The target is a bacterial ubiquitin Mut7-C domain-containing protein.

Target sequence: MPIITFNAFSFLQKKLKQKNIAYSNVTMDLAEGTCVSDLILGLGLTPGDVEVVFINGRVSSTNTIIADQDRIALVPHGTPGPYRVLLGFKNKQPDTLPRSE

Starting nanobody, numbered sequentially along the chain: QLQLVESGGGLVQAGGSLRLSCTASGFTALMGWFRQGPGKEREFVASISVKDGSTYYADSVKGRFTISRDNAKNTLYLQMNSLKSEDTAVYYCAASVISFSPDQTSENAYAYWGKGTRVTVSS

Structure prediction before any mutation:
Amino acid sequence: MPIITFNAFSFLQKKLKQKNIAYSNVTMDLAEGTCVSDLILGLGLTPGDVEVVFINGRVSSTNTIIADQDRIALVPHGTPGPYRVLLGFKNKQPDTLPRSE
Amino acid sequence: QLQLVESGGGLVQAGGSLRLSCTASGFTALMGWFRQGPGKEREFVASISVKDGSTYYADSVKGRFTISRDNAKNTLYLQMNSLKSEDTAVYYCAASVISFSPDQTSENAYAYWGKGTRVTVSS
């Protein structure tokens, strides 16, 4: 059973607080074989709530299988522009929804 | 994606016993049973933690129902004894991949659900 460190940022903190779920350096036990999208759903969030996932400081897919000792961070849409550039987002426009299609 | 399949429902006389099963297609961290009677809202029945095997029961079933799990078969069970007409319901298997329980009696603690199995208790 993997043991992870969980963090959520910005608007996700408010959503999780409303559900009485901790969101800063939280230790969690997960079922073996859990991917990031399973974690998102297990927290009562939707895929649309999360723009970027970090695993151990690297941008990762929501299909990534979570390993023991992983550090996971969830970042919502609307993250401030300088932070988006540091995270390597392709769209550099601050505070705008990047989808065109 | 984690799938849950219940079985073992049926017709049983009051005072009788029935055992429900739920097979999970992947690993879980928390599993439980809920039920929905005719014209009622779905309610918590029982839960079991995969990590330490700790169990919790609704007051209405405590002492009559036993939740258990077979790790090797990845199968959840509900042994129902001393059945009453008010136990008539569709029984749902539920699971979470996260082993935390701010309120494990809430449907919101469980992201994955089976289609349900019907139990009818006749007088």

All structures and binding outcomes here are a model's predictions, not measurements.

## Trial 1: Lys51Arg and Ala111Gly

The binder's Lys51 lies against target Met1 and forms a salt bridge with Asp29, while its Ala111 grazes target Leu41 and Gly42. Is the Lys51Arg, Ala111Gly variant predicted to bind more poorly than the starting design?

Yes, far more poorly, so the starting design stays. The model cannot place the variant reliably, and this trial cannot separate the two changes.

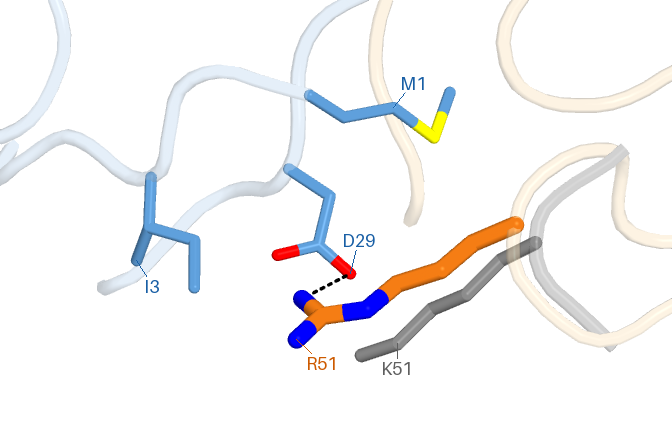
Lys51Arg near target Met1, Ile3 and Asp29, with the old side chain gray, the new one orange and target residues blue. The close-ups each come from a single predicted structure, whose polar contacts are dashed; the text follows the consensus of the predictions, so the two can differ.

## Trial 2: Ser106His

The binder's Ser106 has no lasting contact with the target. Does Ser106His tend to improve or spoil predicted binding?

It seems to do neither, and is not kept. Histidine makes no consistent contact either, which probably explains the indifference.

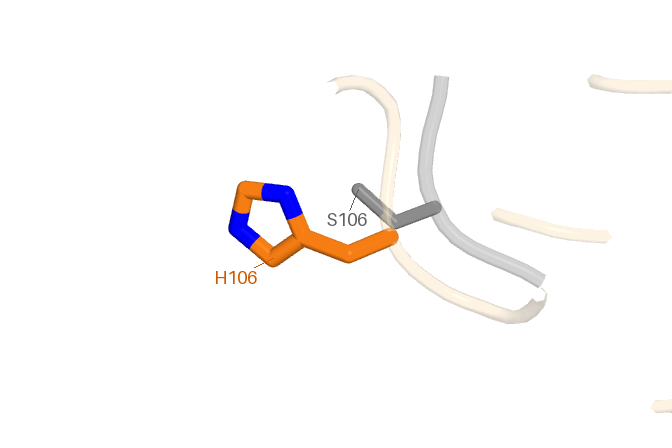
Ser106His, with no target residue near enough to draw.

## Trial 3: Lys51Arg and Phe100Met

Consider Lys51Arg with Phe100Met. The lysine pairs with target Asp29, and the phenylalanine only brushes target Ile21, Gly42 and Leu43. Do these changes raise, lower or preserve predicted binding?

They raise it, giving the best design so far. Arg51 keeps the salt bridge and rests on target Met1 and Ile3. Met100 settles against target Ile21 and Met28, perhaps because a flexible chain fits that hydrophobic patch better than a ring. Neither change can be credited alone, but suspicion for trial 1 now shifts toward Ala111Gly.

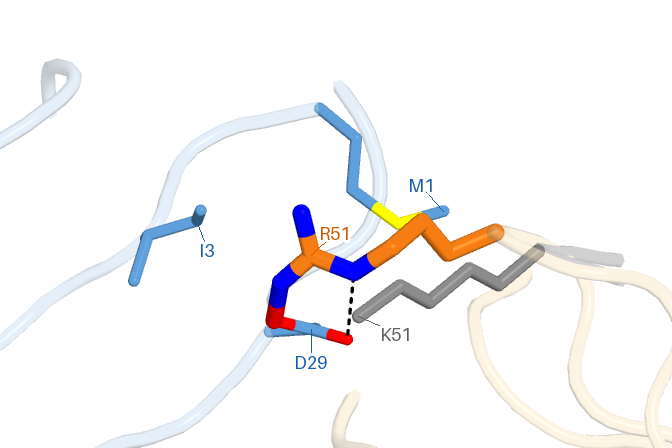
Lys51Arg beside target Met1, Ile3 and Asp29.

## Trial 4: Arg51Val and Ile98Ala

The binder's Arg51 pairs with target Asp29, and its Ile98 nestles among target Met28, Leu30, Leu39, Gly42 and Leu43. Do Arg51Val and Ile98Ala help or hurt?

They hurt predicted binding greatly and are dropped. No dependable complex emerges, plausibly because a charge pair and much hydrophobic packing disappear together.

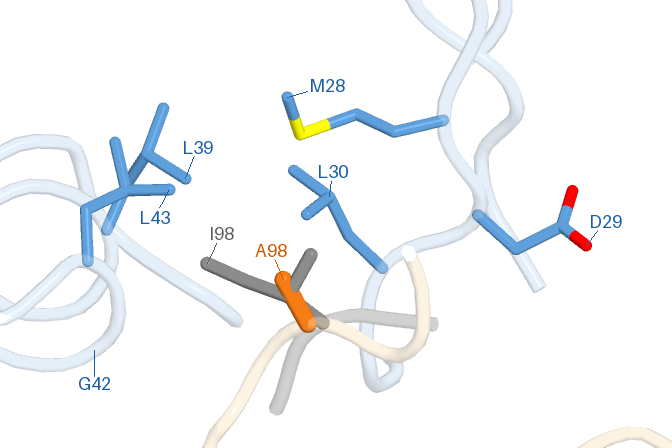
Ile98Ala among target Met28, Leu30, Leu39, Gly42 and Leu43.

## Trial 5: Arg51Met and Asn108Gln

Besides its salt bridge, the binder's Arg51 touches target Met1 and Ile3, while its Asn108 skims target Lys19 and Gly42. Can you tell whether Arg51Met with Asn108Gln improves or worsens predicted binding?

The pair worsens it sharply and is discarded. The binder's placement becomes uncertain. Methionine is long but uncharged, so the missing salt bridge is a likely cause, though Gln108 may contribute.

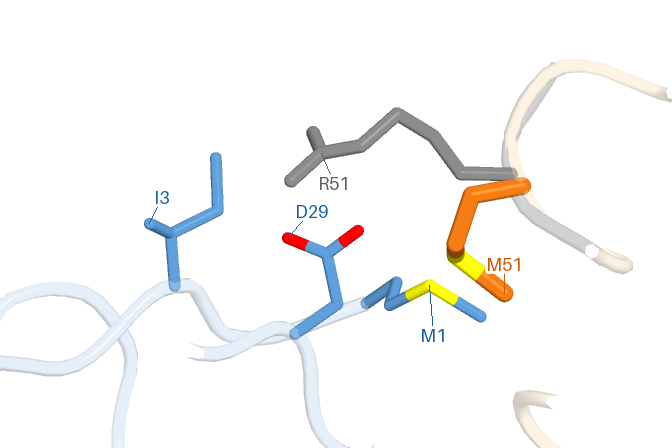
Arg51Met, laid onto the earlier design's pose, near target Met1, Ile3 and Asp29.

## Trial 6: Ile98Asn and Tyr112Lys

The binder's Ile98 occupies the hydrophobic patch around target Leu30, and its Tyr112 just reaches target Asp38. Is the Ile98Asn, Tyr112Lys variant a poorer binder than the best design so far?

Yes, it is predicted to be far poorer and is set aside. The model finds no convincing arrangement. A polar amide among leucines is probably costly, although the lysine's share is unknown.

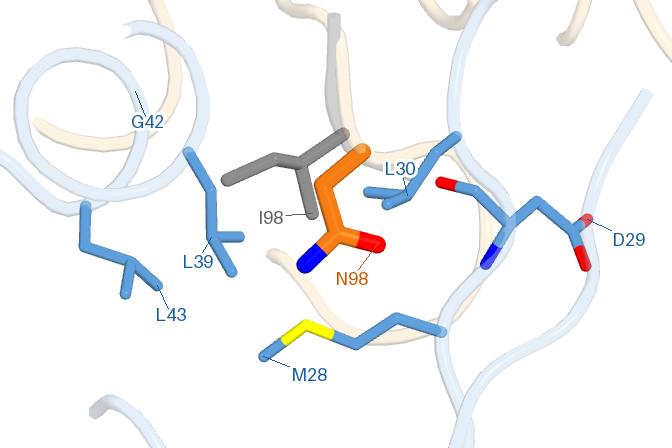
Ile98Asn, laid onto the earlier design's pose, among target Met28, Leu30, Leu39 and Leu43.

## Trial 7: Arg51Asn and Met100Asp

The binder's Arg51 bridges to target Asp29, and its Met100 lies on target Ile21 and Met28. Do Arg51Asn and Met100Asp tend to improve or spoil predicted binding?

They spoil it badly, and neither is kept. There is no trustworthy structure to inspect, but removing a positive charge and adding a negative one seems ill suited to an oily surface beside an aspartate.

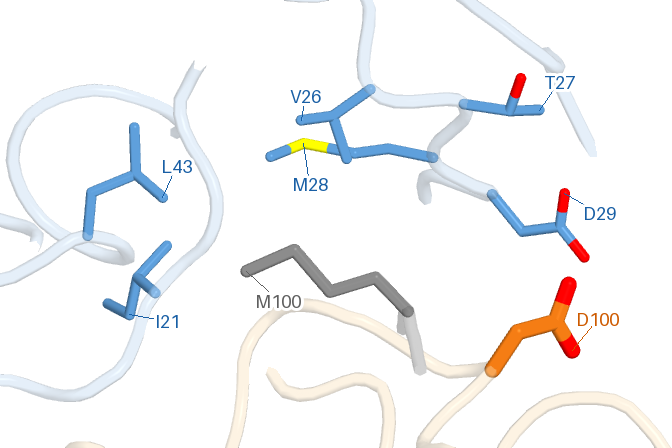
Met100Asp near target Ile21, Val26, Met28 and Asp29.

## Trial 8: Ser49Arg

Consider Ser49Arg, which replaces a binder serine with no stable target contact. Does it raise, lower or preserve predicted binding?

It raises it and joins the best design so far. Arg49 forms its own salt bridge with target Asp29, alongside that of Arg51, so reach and charge probably explain the gain. Elsewhere, binder Met100 picks up target Val26, and binder Val97 loses target Thr34.

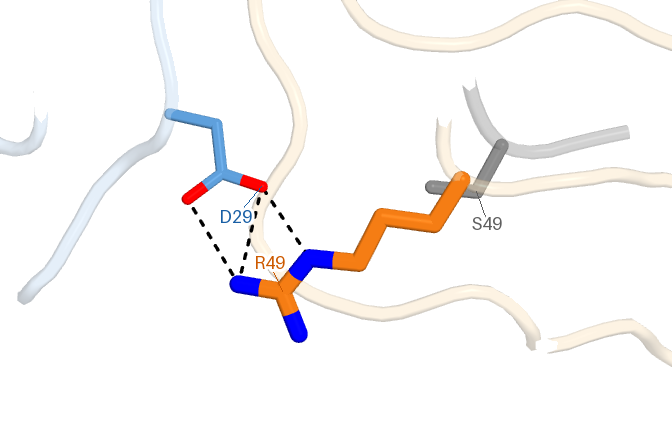
Ser49Arg beside target Asp29.

## Trial 9: Met100Leu and Asp103Gly

The binder's Met100 now rests on target Val26 and Met28, while its Asp103 has no regular partner on the target. Do Met100Leu and Asp103Gly help or hurt?

They hurt predicted binding and are left behind. Leu100 keeps Met28 but loses Val26, suggesting that the branched chain lacks methionine's reach. Gly103 makes no steady contact, yet could loosen the loop.

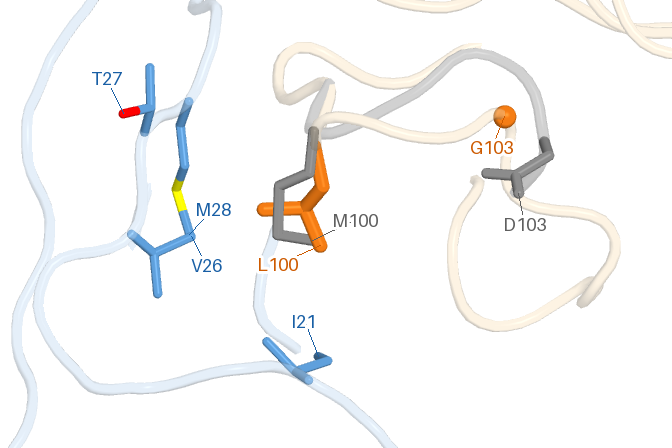
Met100Leu and Asp103Gly with target Ile21, Val26, Thr27 and Met28.

## Trial 10: Arg51Leu and Ile98His

The binder's Arg51 meets target Met1, Ile3 and Asp29, and its Ile98 sits among the target's leucines. Does Arg51Leu with Ile98His improve or worsen predicted binding?

The pair worsens it greatly and is rejected. The model settles on no clear binding mode. Leucine cannot form a salt bridge, and histidine's polar ring probably fits the hydrophobic patch poorly.

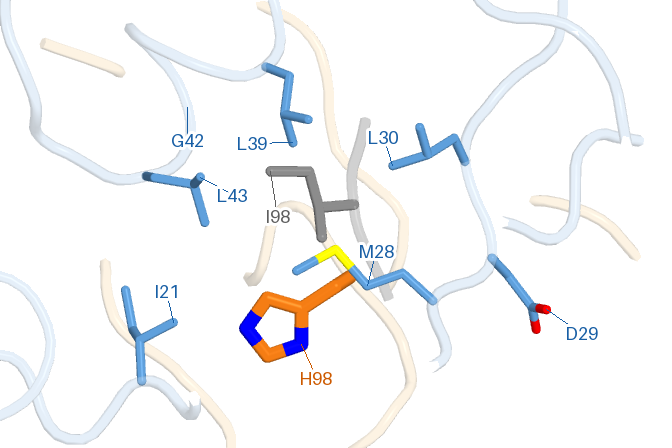
Ile98His among target Ile21, Met28, Leu30, Leu39 and Leu43.

## Trial 11: Val97Met

The binder's Val97 lies against target Ala31, and their backbones share a hydrogen bond. Is the Val97Met variant a poorer binder than the best design so far?

Yes, it is predicted to be poorer, so valine stays. Methionine retains both interactions, leaving the result unexplained by contacts. Valine's preference for an extended backbone may matter.

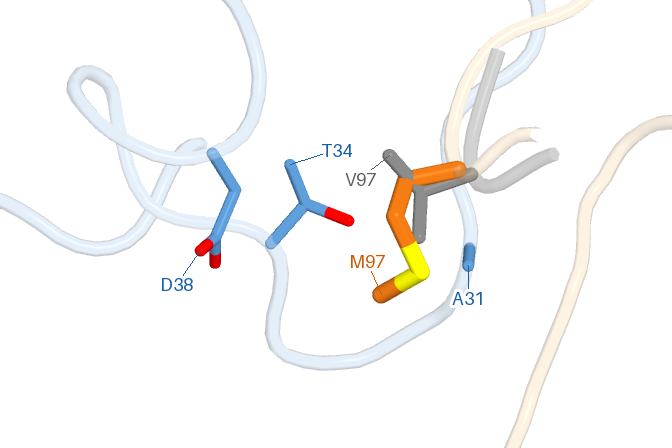
Val97Met near target Ala31, Thr34 and Asp38.

## Trial 12: Arg51Ser and Met100Tyr

The binder's Arg51 contacts target Met1, Ile3 and Asp29, and its Met100 covers target Val26 and Met28. Do Arg51Ser and Met100Tyr tend to improve or spoil predicted binding?

They spoil it severely and are dropped. Ser51 offers only a hydrogen bond to Asp29, without the charge or packing. Tyr100 touches target Ile21 and Met28, while binder Ile98 loses Met28, so the ring may also disturb its neighbor.

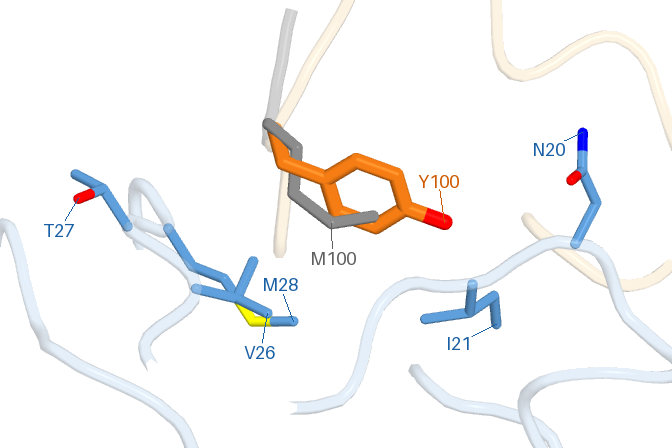
Met100Tyr near target Asn20, Ile21, Val26 and Met28.

## Trial 13: Ile98Asn

Consider Ile98Asn alone, replacing the side chain that touches target Met28, Leu30, Leu39, Gly42 and Leu43. Does it raise, lower or preserve predicted binding?

It lowers it drastically, with no reliable placement, so isoleucine stays. This change does not need trial 6's Tyr112Lys to do harm. Since asparagine is not much smaller than isoleucine, polarity is the likely problem.

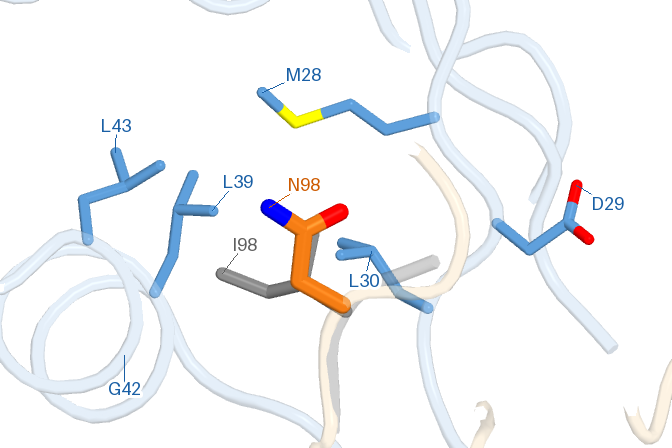
Ile98Asn, laid onto the earlier design's pose, with target Met28, Leu30, Leu39, Gly42 and Leu43.

## Trial 14: Ala29Tyr

The binder's Ala29 sits against the target's Asp29 and Leu30. Does Ala29Tyr help or hurt?

It hurts predicted binding greatly, and alanine is retained. The modelled complex becomes uncertain, probably because a space that suits a methyl group cannot hold an aromatic ring.

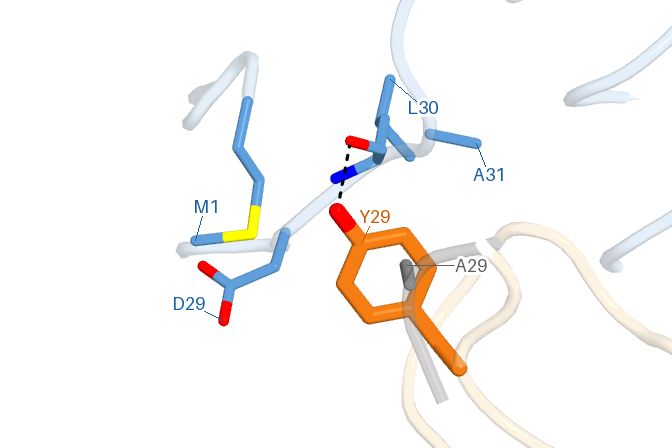
Binder Ala29Tyr near target Met1, Asp29, Leu30 and Ala31.

## Trial 15: Arg51Tyr and Ile98Val

The binder's Arg51 pairs with target Asp29, and its Ile98 reaches from target Met28 across to Leu43. Can you tell whether Arg51Tyr with Ile98Val improves or worsens predicted binding?

The pair makes it far worse and is not kept. Tyr51 still lies on target Met1, Ile3 and Asp29, but without a salt bridge. The shorter Val98 keeps target Met28, Leu30 and Leu39 but misses Gly42 and Leu43. Either loss could matter.

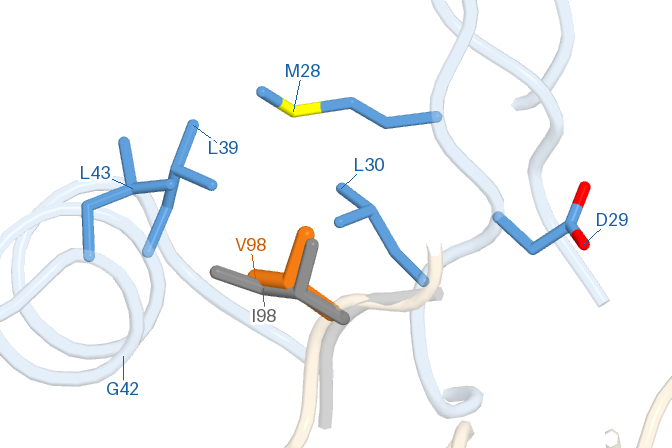
Ile98Val among target Met28, Leu30, Leu39, Gly42 and Leu43.

## Trial 16: Thr28Val and Ser99Val

The binder's Thr28 grazes target Met1 and Ala31, and its Ser99 rests on target Asp29, sharing a backbone hydrogen bond. Is the Thr28Val, Ser99Val variant predicted to bind more poorly?

Yes, far more poorly, and it is discarded. Both valines keep the old contacts, so these do not explain the drop. However, binder Ile98 loses target Met28 and binder Met100 loses target Val26, hinting at a shifted loop.

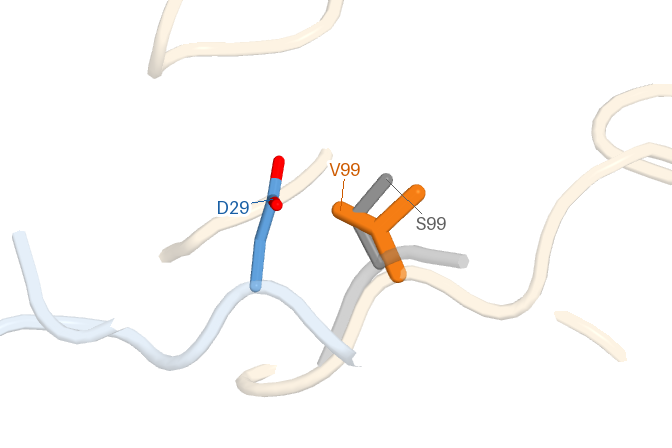
Ser99Val beside target Asp29.

## Trial 17: Ser96Asn and Pro102Tyr

Neither Ser96 nor Pro102 of the binder touches the target consistently. Do Ser96Asn and Pro102Tyr tend to improve or spoil predicted binding?

They improve it, and both are kept. Asn96 lies against target Gly42 and hydrogen bonds to its backbone, while Tyr102 reaches target Ala22. Binder Val97 gains target Asp38, although binder Ile98 loses target Leu39. The larger side chains seem to widen the interface, but their contributions cannot be separated.

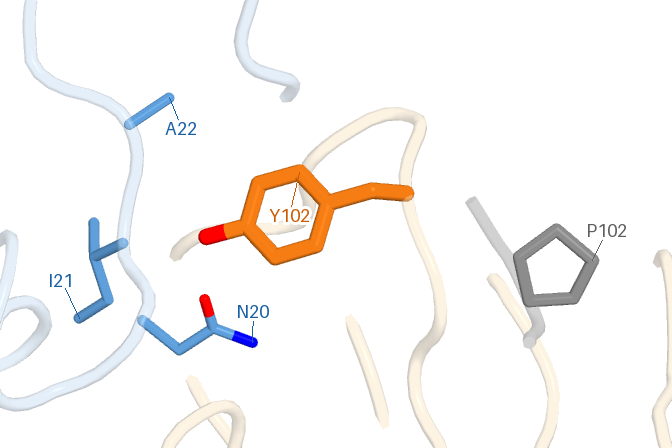
Pro102Tyr, with the old binder laid onto the new pose, near target Asn20, Ile21 and Ala22.

## What this target wants from a binder

The best design overall carries Ser49Arg, Lys51Arg, Ser96Asn, Phe100Met and Pro102Tyr. Its interface is confidently modelled, and its predicted binding is far better than the starting design's.

Final sequence: QLQLVESGGGLVQAGGSLRLSCTASGFTALMGWFRQGPGKEREFVASIRVRDGSTYYADSVKGRFTISRDNAKNTLYLQMNSLKSEDTAVYYCAANVISMSYDQTSENAYAYWGKGTRVTVSS

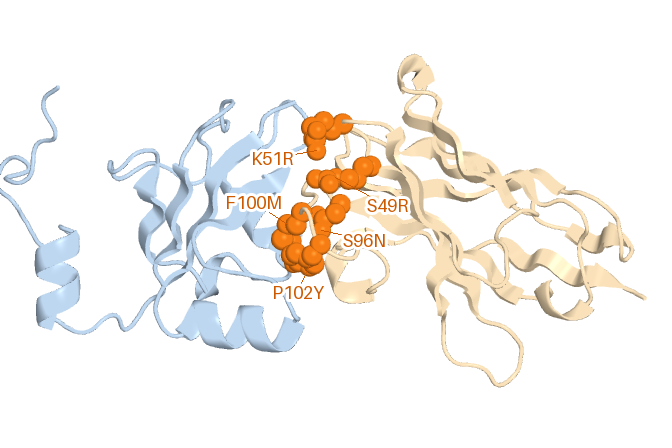
The final complex, with the target pale blue, the binder pale orange and side chains that differ from the start as orange spheres.

The predictions favor a binder loop that pairs backbone to backbone with target Asp29 and Ala31, through Ser99 and Val97 respectively. Between those binder residues, Ile98 supplies a hydrophobic side chain that reaches target Leu30, Gly42 and Leu43. Nearby, a flexible Met100 covers target Ile21, Val26 and Met28.

They also favor long, positive side chains at binder positions 49 and 51, facing target Asp29. The evidence is direct for Arg49, whereas positions 51 and 100 only ever change in combination with another. At the rim, the binder's Asn96 and Tyr102 are favored as a pair, adding a hydrogen bond and aromatic packing.

The clearest things to avoid in the binder are a polar residue at 98, a bulky one at 29 and, less severely, methionine at 97. Paired changes also argue, less firmly, against losing the charge at 51, shortening Ile98, or replacing Ser99, Met100 or Ala111.